# Optimizing a minibinder against the toxin YoeB, one step at a time

Target, the endoribonuclease YoeB: MEYRIFISKKVKKDLELIKSLPNLKKNVDNLLKLISKNPFQTPPTYEKFVGNYKGMYSRRINRQHRLVYKVEEESKAVIIVSMWNHYEF
Starting binder, a 93-residue minibinder: QLSKKATEKELTAAIRSAIKEAASKPAKRRFMLMILDEFGQILSFLKFSAAEAKKLSKEIAKEMEKKLKKVRKKHPNVSVELVELLTAEELSQ

Predicted starting complex, target first:
């Protein structure tokens, strides 16, 4: 069963920008494919947010960057929140 | 200044603006219009295509405004966000 990935206008621009960064793009593409298949797949590990941000998840892109997403189970949708270190929880 | 919280009037305007934005895209593009709490949790949503946004804009707006009234009974601070389906072509590039 596969999840559909939804992105904001901002995240769409970020995806366009990483096309010029082939190592970053490769890592992001691999994570998006993994998340689409199973957003809770482990390994590799992910972090769950707690408290007010419960329901959000983070996966490592590289040393400096994280892919943050939320899962809407009813529609089998994943919404990408950020692919930079823009959200520090 | 009034509260920085979005008013119902501002939220209904945001809903209608999002539907117009989606309607401006090629017909097969697909969207999810969400109502979020102040922490980004999804309280309610509706999914539609650009073709549906163009043909059924008033019906989509009416349904979203109904959802908005319902969620605001328990959630005083909400926002509206439009997101778009990432296609298999975009994922494979």

YoeB is the RNA-cutting toxin of a bacterial toxin–antitoxin pair. All the structures here are computed, and every effect I report comes from how a structure-prediction model scores the interface, not from an experiment.

## The site

The target surface has two characters. Its strands offer a greasy patch built around Ile5, Phe6, Ile7, Ala77 and Ile79. Around that patch lies a good deal of positive charge: Arg4 and Lys70 on strands, and Lys9, Lys12, Lys19 and Lys25 on the helical side. A loop with Asn52, Tyr53, Lys54 and Met56 forms another edge.

The starting binder lays its third strand (Val83, Glu84, Leu85) along the target's Ile5–Ile7 strand, with backbone hydrogen bonds from Glu84 to Ile7 and from Leu86 to Ile5. Its 39–42 loop meets the target's Asn52 loop and Lys70, and its C-terminal tail runs past the target's lysines.

At each step, one or two changes are made to the incumbent, which is the best design so far. Try to guess each result before reading on.

## Step 1: Glu90→Asp

Binder residue 90 is in the C-terminal tail, where Glu forms a salt bridge with the target's Lys12. The change keeps the negative charge but shortens the side chain.

It is predicted to improve binding by a large margin, so Asp90 is carried forward. Asp keeps the salt bridge and also lies against Lys12, while the binder's Leu86 gains contact with the target's Ile7. Since the charge is the same, the likely reason is size: the shorter acid seems to suit this spot better.

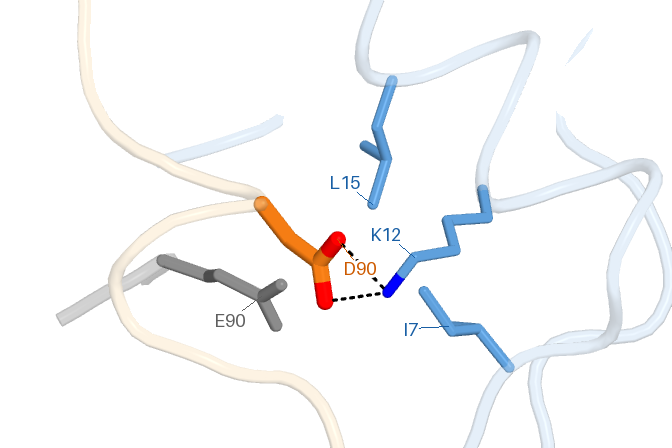
Glu90→Asp beside target residues Ile7, Lys12 and Leu15, with the old side chain in gray, the new one in orange and the target's residues in blue. Dashes in these pictures mark polar contacts in a single prediction; the text goes by what most predictions agree on, which may be fewer bonds.

## Step 2: Leu36→Gly and Gln93→Leu

Leu36, on the binder's first strand, has only a glancing contact with the target's Lys70. Gln93, the last residue of the chain, brushes the target's Lys19 and Lys25.

The pair is predicted to be neutral, and the incumbent stays. Gly36 has no steady contact, while Leu93 settles against Lys25. Elsewhere, Asp90 gains a backbone hydrogen bond to Lys19, and Gln41 loses its side-chain hydrogen bond to the backbone of Asn52. Both changed positions touch the target only lightly, which probably explains the small effect.

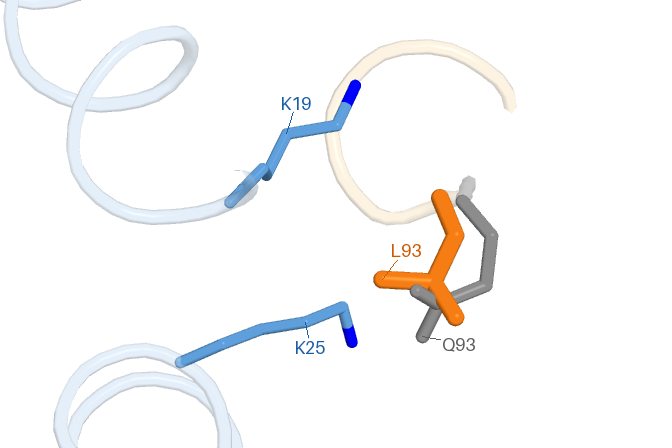
Gln93→Leu at the end of the binder chain, with target residues Lys19 and Lys25.

## Step 3: Phe39→Leu

Phe39 sits in the binder loop that faces the target's Asn52 and Tyr53, and it contacts both. Leu is still greasy but has no ring.

The change is inferior by the score, and Phe39 stays. Leu39 still touches Asn52 but loses Tyr53. A plausible reading is that an aromatic side chain is the better partner for a tyrosine here.

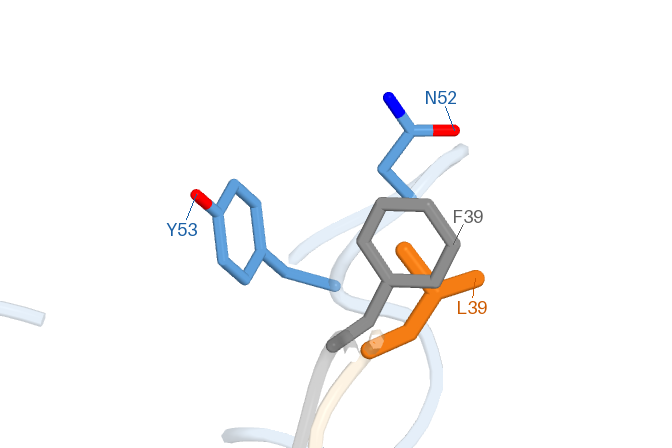
Phe39→Leu facing target residues Asn52 and Tyr53.

## Step 4: Glu84→Arg and Leu86→Ile

Both residues pair with the target's edge strand through their backbones, Glu84 with Ile7 and Leu86 with Ile5. The Leu86 side chain also rests on Ile5 and Ile7.

The calculation neither favors nor disfavors the pair, so the incumbent stands. Both backbone pairings survive, and Ile86 keeps the same side-chain contacts as Leu. Arg84 now touches Ile7 but sits near Lys12, a like charge that would normally be unwelcome. The contacts do not explain why this costs nothing.

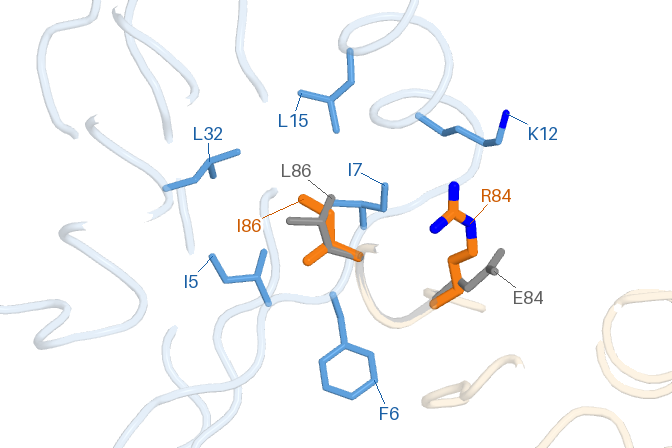
Glu84→Arg and Leu86→Ile along the target strand, with target residues Ile5, Phe6, Ile7, Lys12, Leu15 and Leu32.

## Step 5: Val83→Lys and Leu86→Ile

The Leu86 change returns, this time with a new partner. Val83 is on the binder's third strand, in contact with the target's Phe6, Ile7, Ser8 and Ile79.

Together the changes are predicted to destabilize the complex severely, and neither is kept. The model no longer places the binder with confidence, so there are no new contacts to interpret. Ile86 was harmless alongside Arg84, which points suspicion at Lys83 without proving it. A charged side chain is probably a poor match for such a greasy surface.

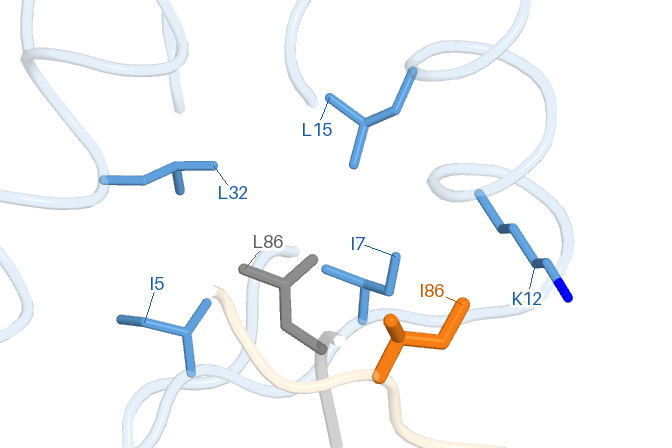
Leu86→Ile with target residues Ile5, Ile7, Lys12, Leu15 and Leu32.

## Step 6: Phe39→Tyr and Leu85→Glu

Phe39 still contacts the target's Asn52 and Tyr53. Leu85, on the third strand, lies against the target's Arg4 and Phe6. One change adds a hydroxyl to a ring, and the other swaps a greasy side chain for an acid.

By the score, the double change is superior, and both Tyr39 and Glu85 join the incumbent. Tyr39 keeps both of its contacts. Glu85 forms a salt bridge with Arg4 and still touches Phe6. Elsewhere, the binder's Arg30 now reaches Arg4 and its Met32 reaches Ala77. The new pairing of opposite charges at Arg4 is a likely contributor, but the two changes are not separated here.

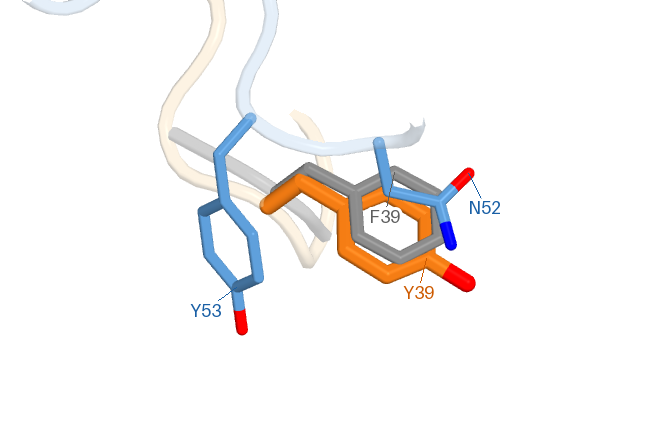
Phe39→Tyr with target residues Asn52 and Tyr53.

## Step 7: Val83→Ala and Asp90→Glu

Val83 has the same four contacts as before: Phe6, Ile7, Ser8 and Ile79 of the target. Asp90 forms a salt bridge with Lys12 and a backbone hydrogen bond to Lys19. Here Val is trimmed, and position 90 returns to its original residue.

This combination is predicted to impair binding, and the incumbent is unchanged. Ala83 keeps Phe6 and Ile7 but loses Ser8 and Ile79, while Glu90 has no steady contact at all. Nearby, Leu91 also loses its contact with Leu15 and its backbone hydrogen bond to the target's Lys25. The smaller Ala probably fills the greasy patch less well, but how much each change costs is not resolved.

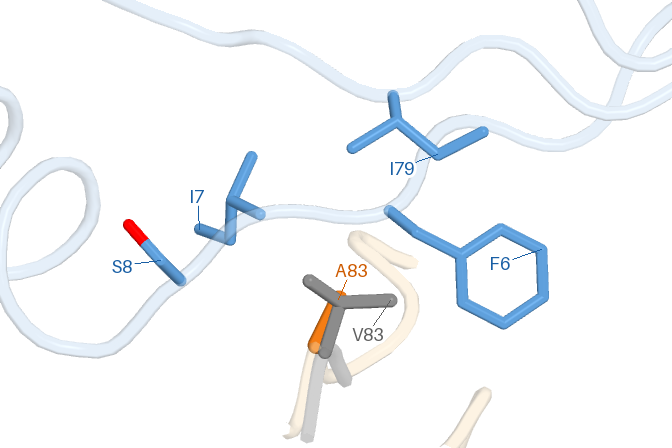
Val83→Ala over target residues Phe6, Ile7, Ser8 and Ile79.

## Step 8: Glu21→Ser

Glu21, on the binder's first helix, forms a salt bridge with the target's Lys9. Ser is small and uncharged.

The change is predicted to be neutral, and Glu21 remains. Ser21 makes no steady contact, and Met32 loses its touch on Ala77. The salt bridge therefore seems to add little in this model, perhaps because it is a lone charge pair away from the greasy patch.

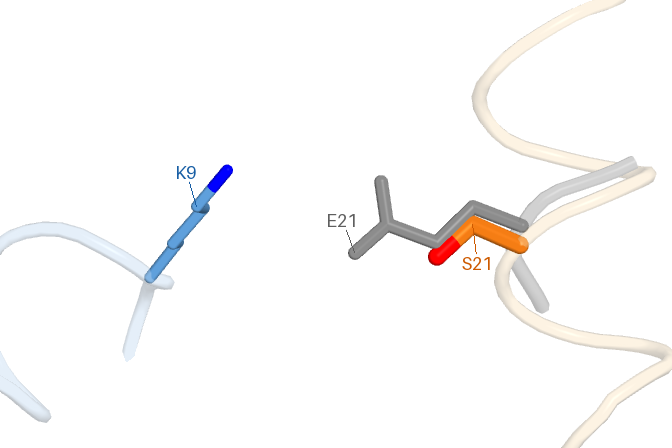
Glu21→Ser near target residue Lys9.

## Step 9: Tyr39→Asn and Leu91→Glu

Tyr39 contacts the target's Asn52 and Tyr53. Leu91, in the tail, touches Leu15 with its side chain and forms a backbone hydrogen bond to the target's Lys25.

The calculation disfavors this pair, and neither change is adopted. Asn39 keeps Asn52 but loses Tyr53, just as Leu39 did. Glu91 keeps the backbone hydrogen bond but loses Leu15. Asp90 and Ser92 also lose their backbone hydrogen bonds to Lys19. Loss of the aromatic ring is a reasonable suspect given Step 3, though Glu91 may share the blame.

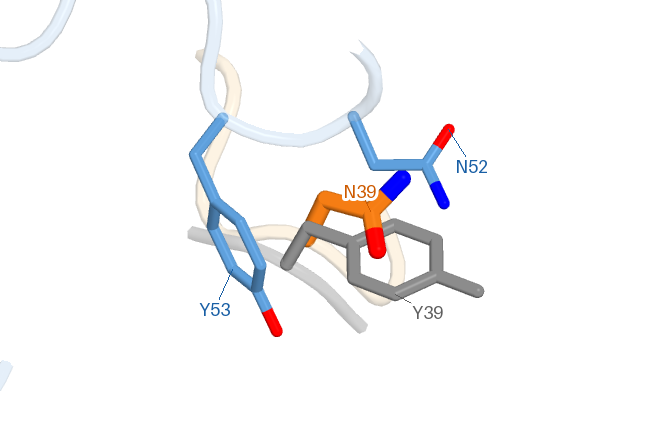
Tyr39→Asn with target residues Asn52 and Tyr53.

## Step 10: Gly40→Tyr

Gly40 has no side chain to offer and meets the target through a backbone hydrogen bond to Lys70. Tyr adds a large ring at the same point.

Predicted binding is essentially unchanged, so Gly40 stays. Tyr40 covers Met56, Lys70, Ile79 and Val81 of the target, and Gln41 gains a hydrogen bond to Lys70. In exchange, the backbone hydrogen bond at position 40 disappears, Met32 loses Ala77 and Ile42 loses Glu72. The gains and losses probably offset each other.

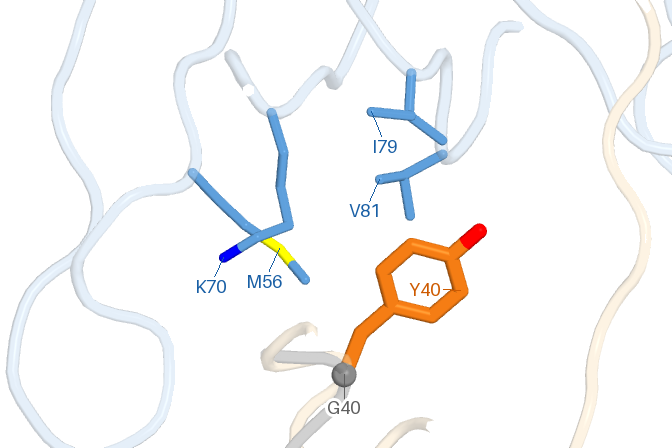
Gly40→Tyr with target residues Met56, Lys70, Ile79 and Val81.

## Step 11: Lys25→Ile and Leu36→Phe

The binder's own Lys25 sits close to the target's Lys12, like charge facing like charge. Leu36 still only grazes Lys70.

This pair is predicted to be deleterious, and the incumbent holds. Neither Ile25 nor Phe36 makes steady contact with the target. Met32 loses Ala77, and Leu86 loses Ile7. Removing a repulsive charge might be expected to help, so the contacts at the changed positions do not explain the result.

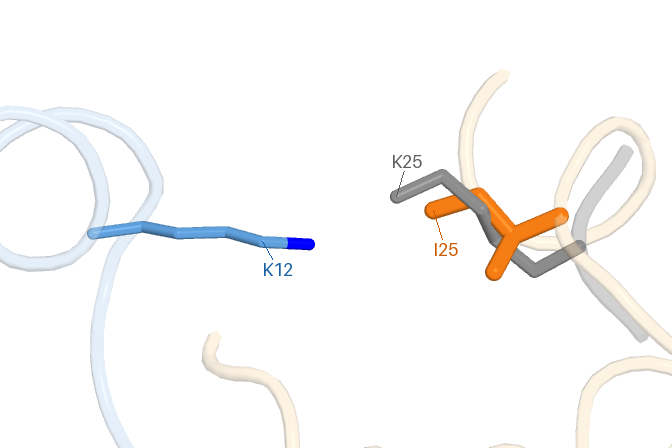
Lys25→Ile on the binder, near target residue Lys12.

## Step 12: Leu91→Gln

Leu91 appears again, now alone. It touches the target's Leu15 and forms a backbone hydrogen bond to Lys25. Gln is similar in size but polar.

The score barely distinguishes the variant from the incumbent, which is retained. Gln91 loses Leu15 but keeps the backbone hydrogen bond. Asp90 loses its backbone hydrogen bond to Lys19, while Glu89 gains one. The surviving backbone contact may be what matters most here, since it does not rely on the side chain.

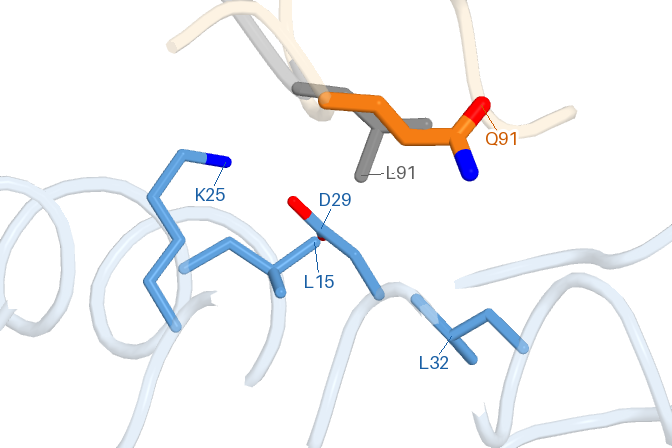
Leu91→Gln with target residues Leu15, Lys25, Asp29 and Leu32.

## Step 13: Gln41→Glu and Glu85→Gln

Gln41 uses its side chain to hydrogen-bond the target backbone at Asn52 and Lys54. Glu85 forms the salt bridge with Arg4 and touches Phe6. The two changes add an acid at one position and remove one at the other.

The result is predicted to destabilize the complex, and both original residues stay. Glu41 has no steady contact. Gln85 still touches Arg4 and Phe6, but without a charge it cannot form the salt bridge. Losing that charge pair is a likely part of the cost, though Glu41 could account for some or all of it.

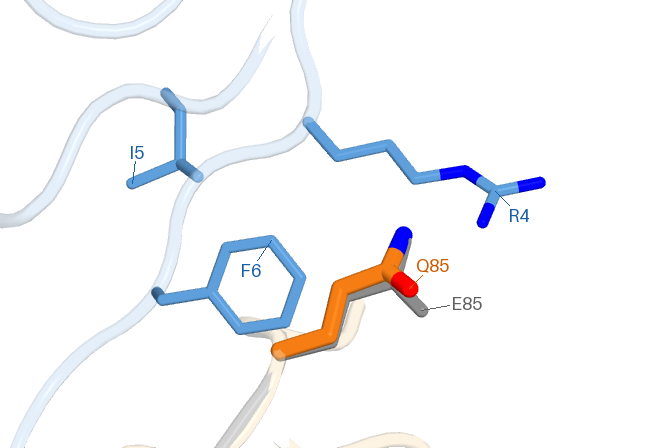
Glu85→Gln with target residues Arg4, Ile5 and Phe6.

## Step 14: Gln41→His and Leu91→Val

Gln41 still holds the target backbone at Asn52 and Lys54, and Leu91 still has its Leu15 contact and its backbone hydrogen bond to Lys25.

This pair is predicted to be neutral, and nothing is carried forward. His41 makes the same side-chain hydrogen bonds as Gln. Val91 loses Leu15 but keeps the backbone hydrogen bond. His is polar and can hydrogen-bond, which probably lets it stand in for Gln.

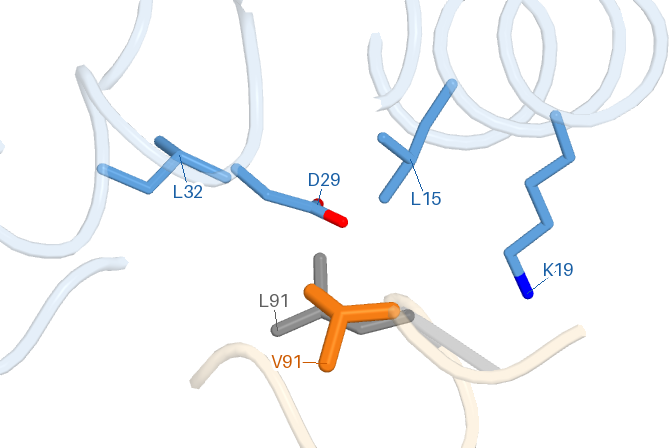
Leu91→Val with target residues Leu15, Lys19, Asp29 and Leu32.

## Step 15: Gly40→Leu

Gly40 is tested again, with its backbone hydrogen bond to Lys70 as the contact to watch. Leu is greasy and smaller than Tyr.

Once more the calculation sees no real difference, and Gly40 remains. Leu40 adds contact with Met56 and keeps the backbone hydrogen bond, but Met32 loses both Ala77 and Ile79. The new greasy contact is probably balanced by those losses.

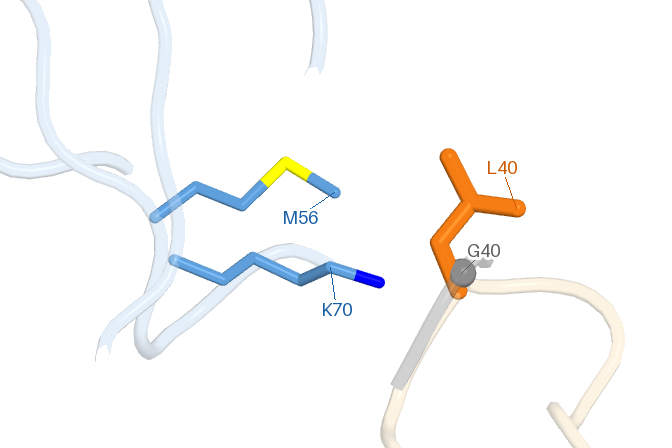
Gly40→Leu with target residues Met56 and Lys70.

## Step 16: Gly40→Val and Glu85→Trp

Gly40 again contributes its backbone hydrogen bond to Lys70, and Glu85 its salt bridge with Arg4 and contact with Phe6. Both positions receive larger, uncharged side chains.

The pair is strongly disfavored by the calculation, and the incumbent is untouched. The model cannot settle on a placement, so the new contacts are unknown. Tyr and Leu were each tolerated at position 40, so Trp85 is the stronger suspect, though Val40 is not cleared. Leu85 was workable in the starting design, so bulk seems a likelier problem than missing charge alone.

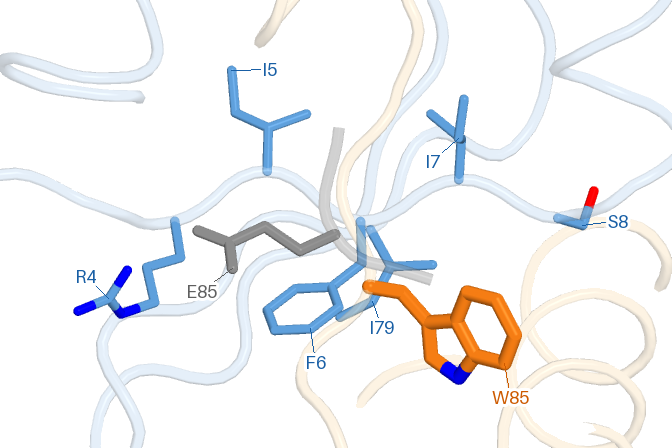
Glu85→Trp laid onto the earlier design's pose, with target residues Arg4, Ile5, Phe6, Ile7, Ser8 and Ile79.

## Step 17: Leu36→Gln and Gln93→Tyr

Both positions have only light contacts: Leu36 with the target's Lys70, and Gln93 with Lys19.

The double change is neither superior nor inferior by the score, and the incumbent stays. Gln36 gains a hydrogen bond to Lys70, and Tyr93 lies against Lys19. Even with better contacts, these positions probably sit too near the edge of the interface to matter much.

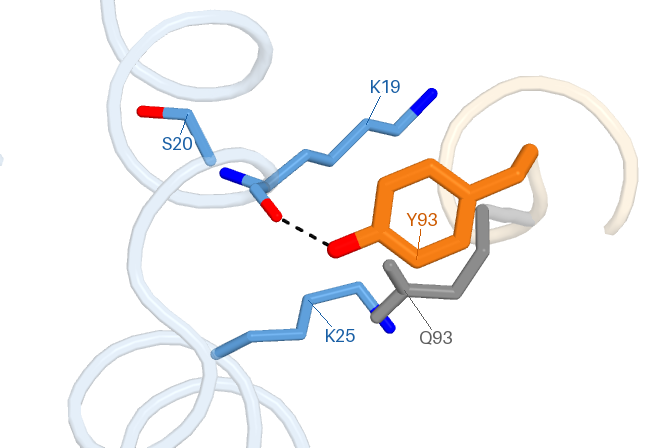
Gln93→Tyr with target residues Lys19, Ser20 and Lys25.

## The final design

The overall best is the design from Step 6, which carries Glu90→Asp, Phe39→Tyr and Leu85→Glu. Its predicted improvement over the starting binder is large.

Final binder: QLSKKATEKELTAAIRSAIKEAASKPAKRRFMLMILDEYGQILSFLKFSAAEAKKLSKEIAKEMEKKLKKVRKKHPNVSVELVEELTAEDLSQ

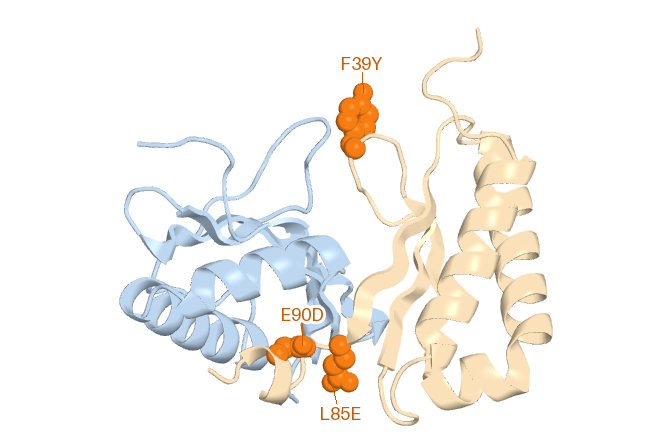
The whole final complex, with the target in pale blue, the binder in pale orange and the side chains that differ from the start as orange spheres.

## What this target wants from a binder

The predictions favor a compact acid at position 90, next to the target's Lys12. Asp beats Glu when tested alone, and the return to Glu, made together with Ala83, also loses ground.

At position 39, they favor an aromatic side chain against Asn52 and Tyr53. Leu is worse on its own and Asn is worse in a pair, and both lose Tyr53. Whether Tyr beats Phe is unresolved.

Position 85 faces both Arg4 and Phe6, and Glu looks like the best choice so far. It arrived with Tyr39, and both Gln and Trp were tested in pairs, so the evidence is suggestive only. Position 83 appears to want a greasy side chain the size of Val. Ala and especially Lys look poor there, again only in combinations.

At position 41, a neutral side chain that can hydrogen-bond the target's backbone seems right. Gln and His both serve, while Glu is doubtful. Strand pairing through the backbones of residues 84 and 86 runs through the design and tolerates Arg84 with Ile86.

Other positions are more forgiving. Gly40 accepts Tyr or Leu, Leu91 accepts Gln, and Glu21 accepts Ser, all without a predicted gain. Changes at 36 and 93 are mostly neutral too, although Phe36 with Ile25 does worse for reasons the contacts leave unclear.

What to avoid, on this evidence, is a positive charge in the greasy patch, a bulky ring at position 85, and the loss of the aromatic ring at position 39.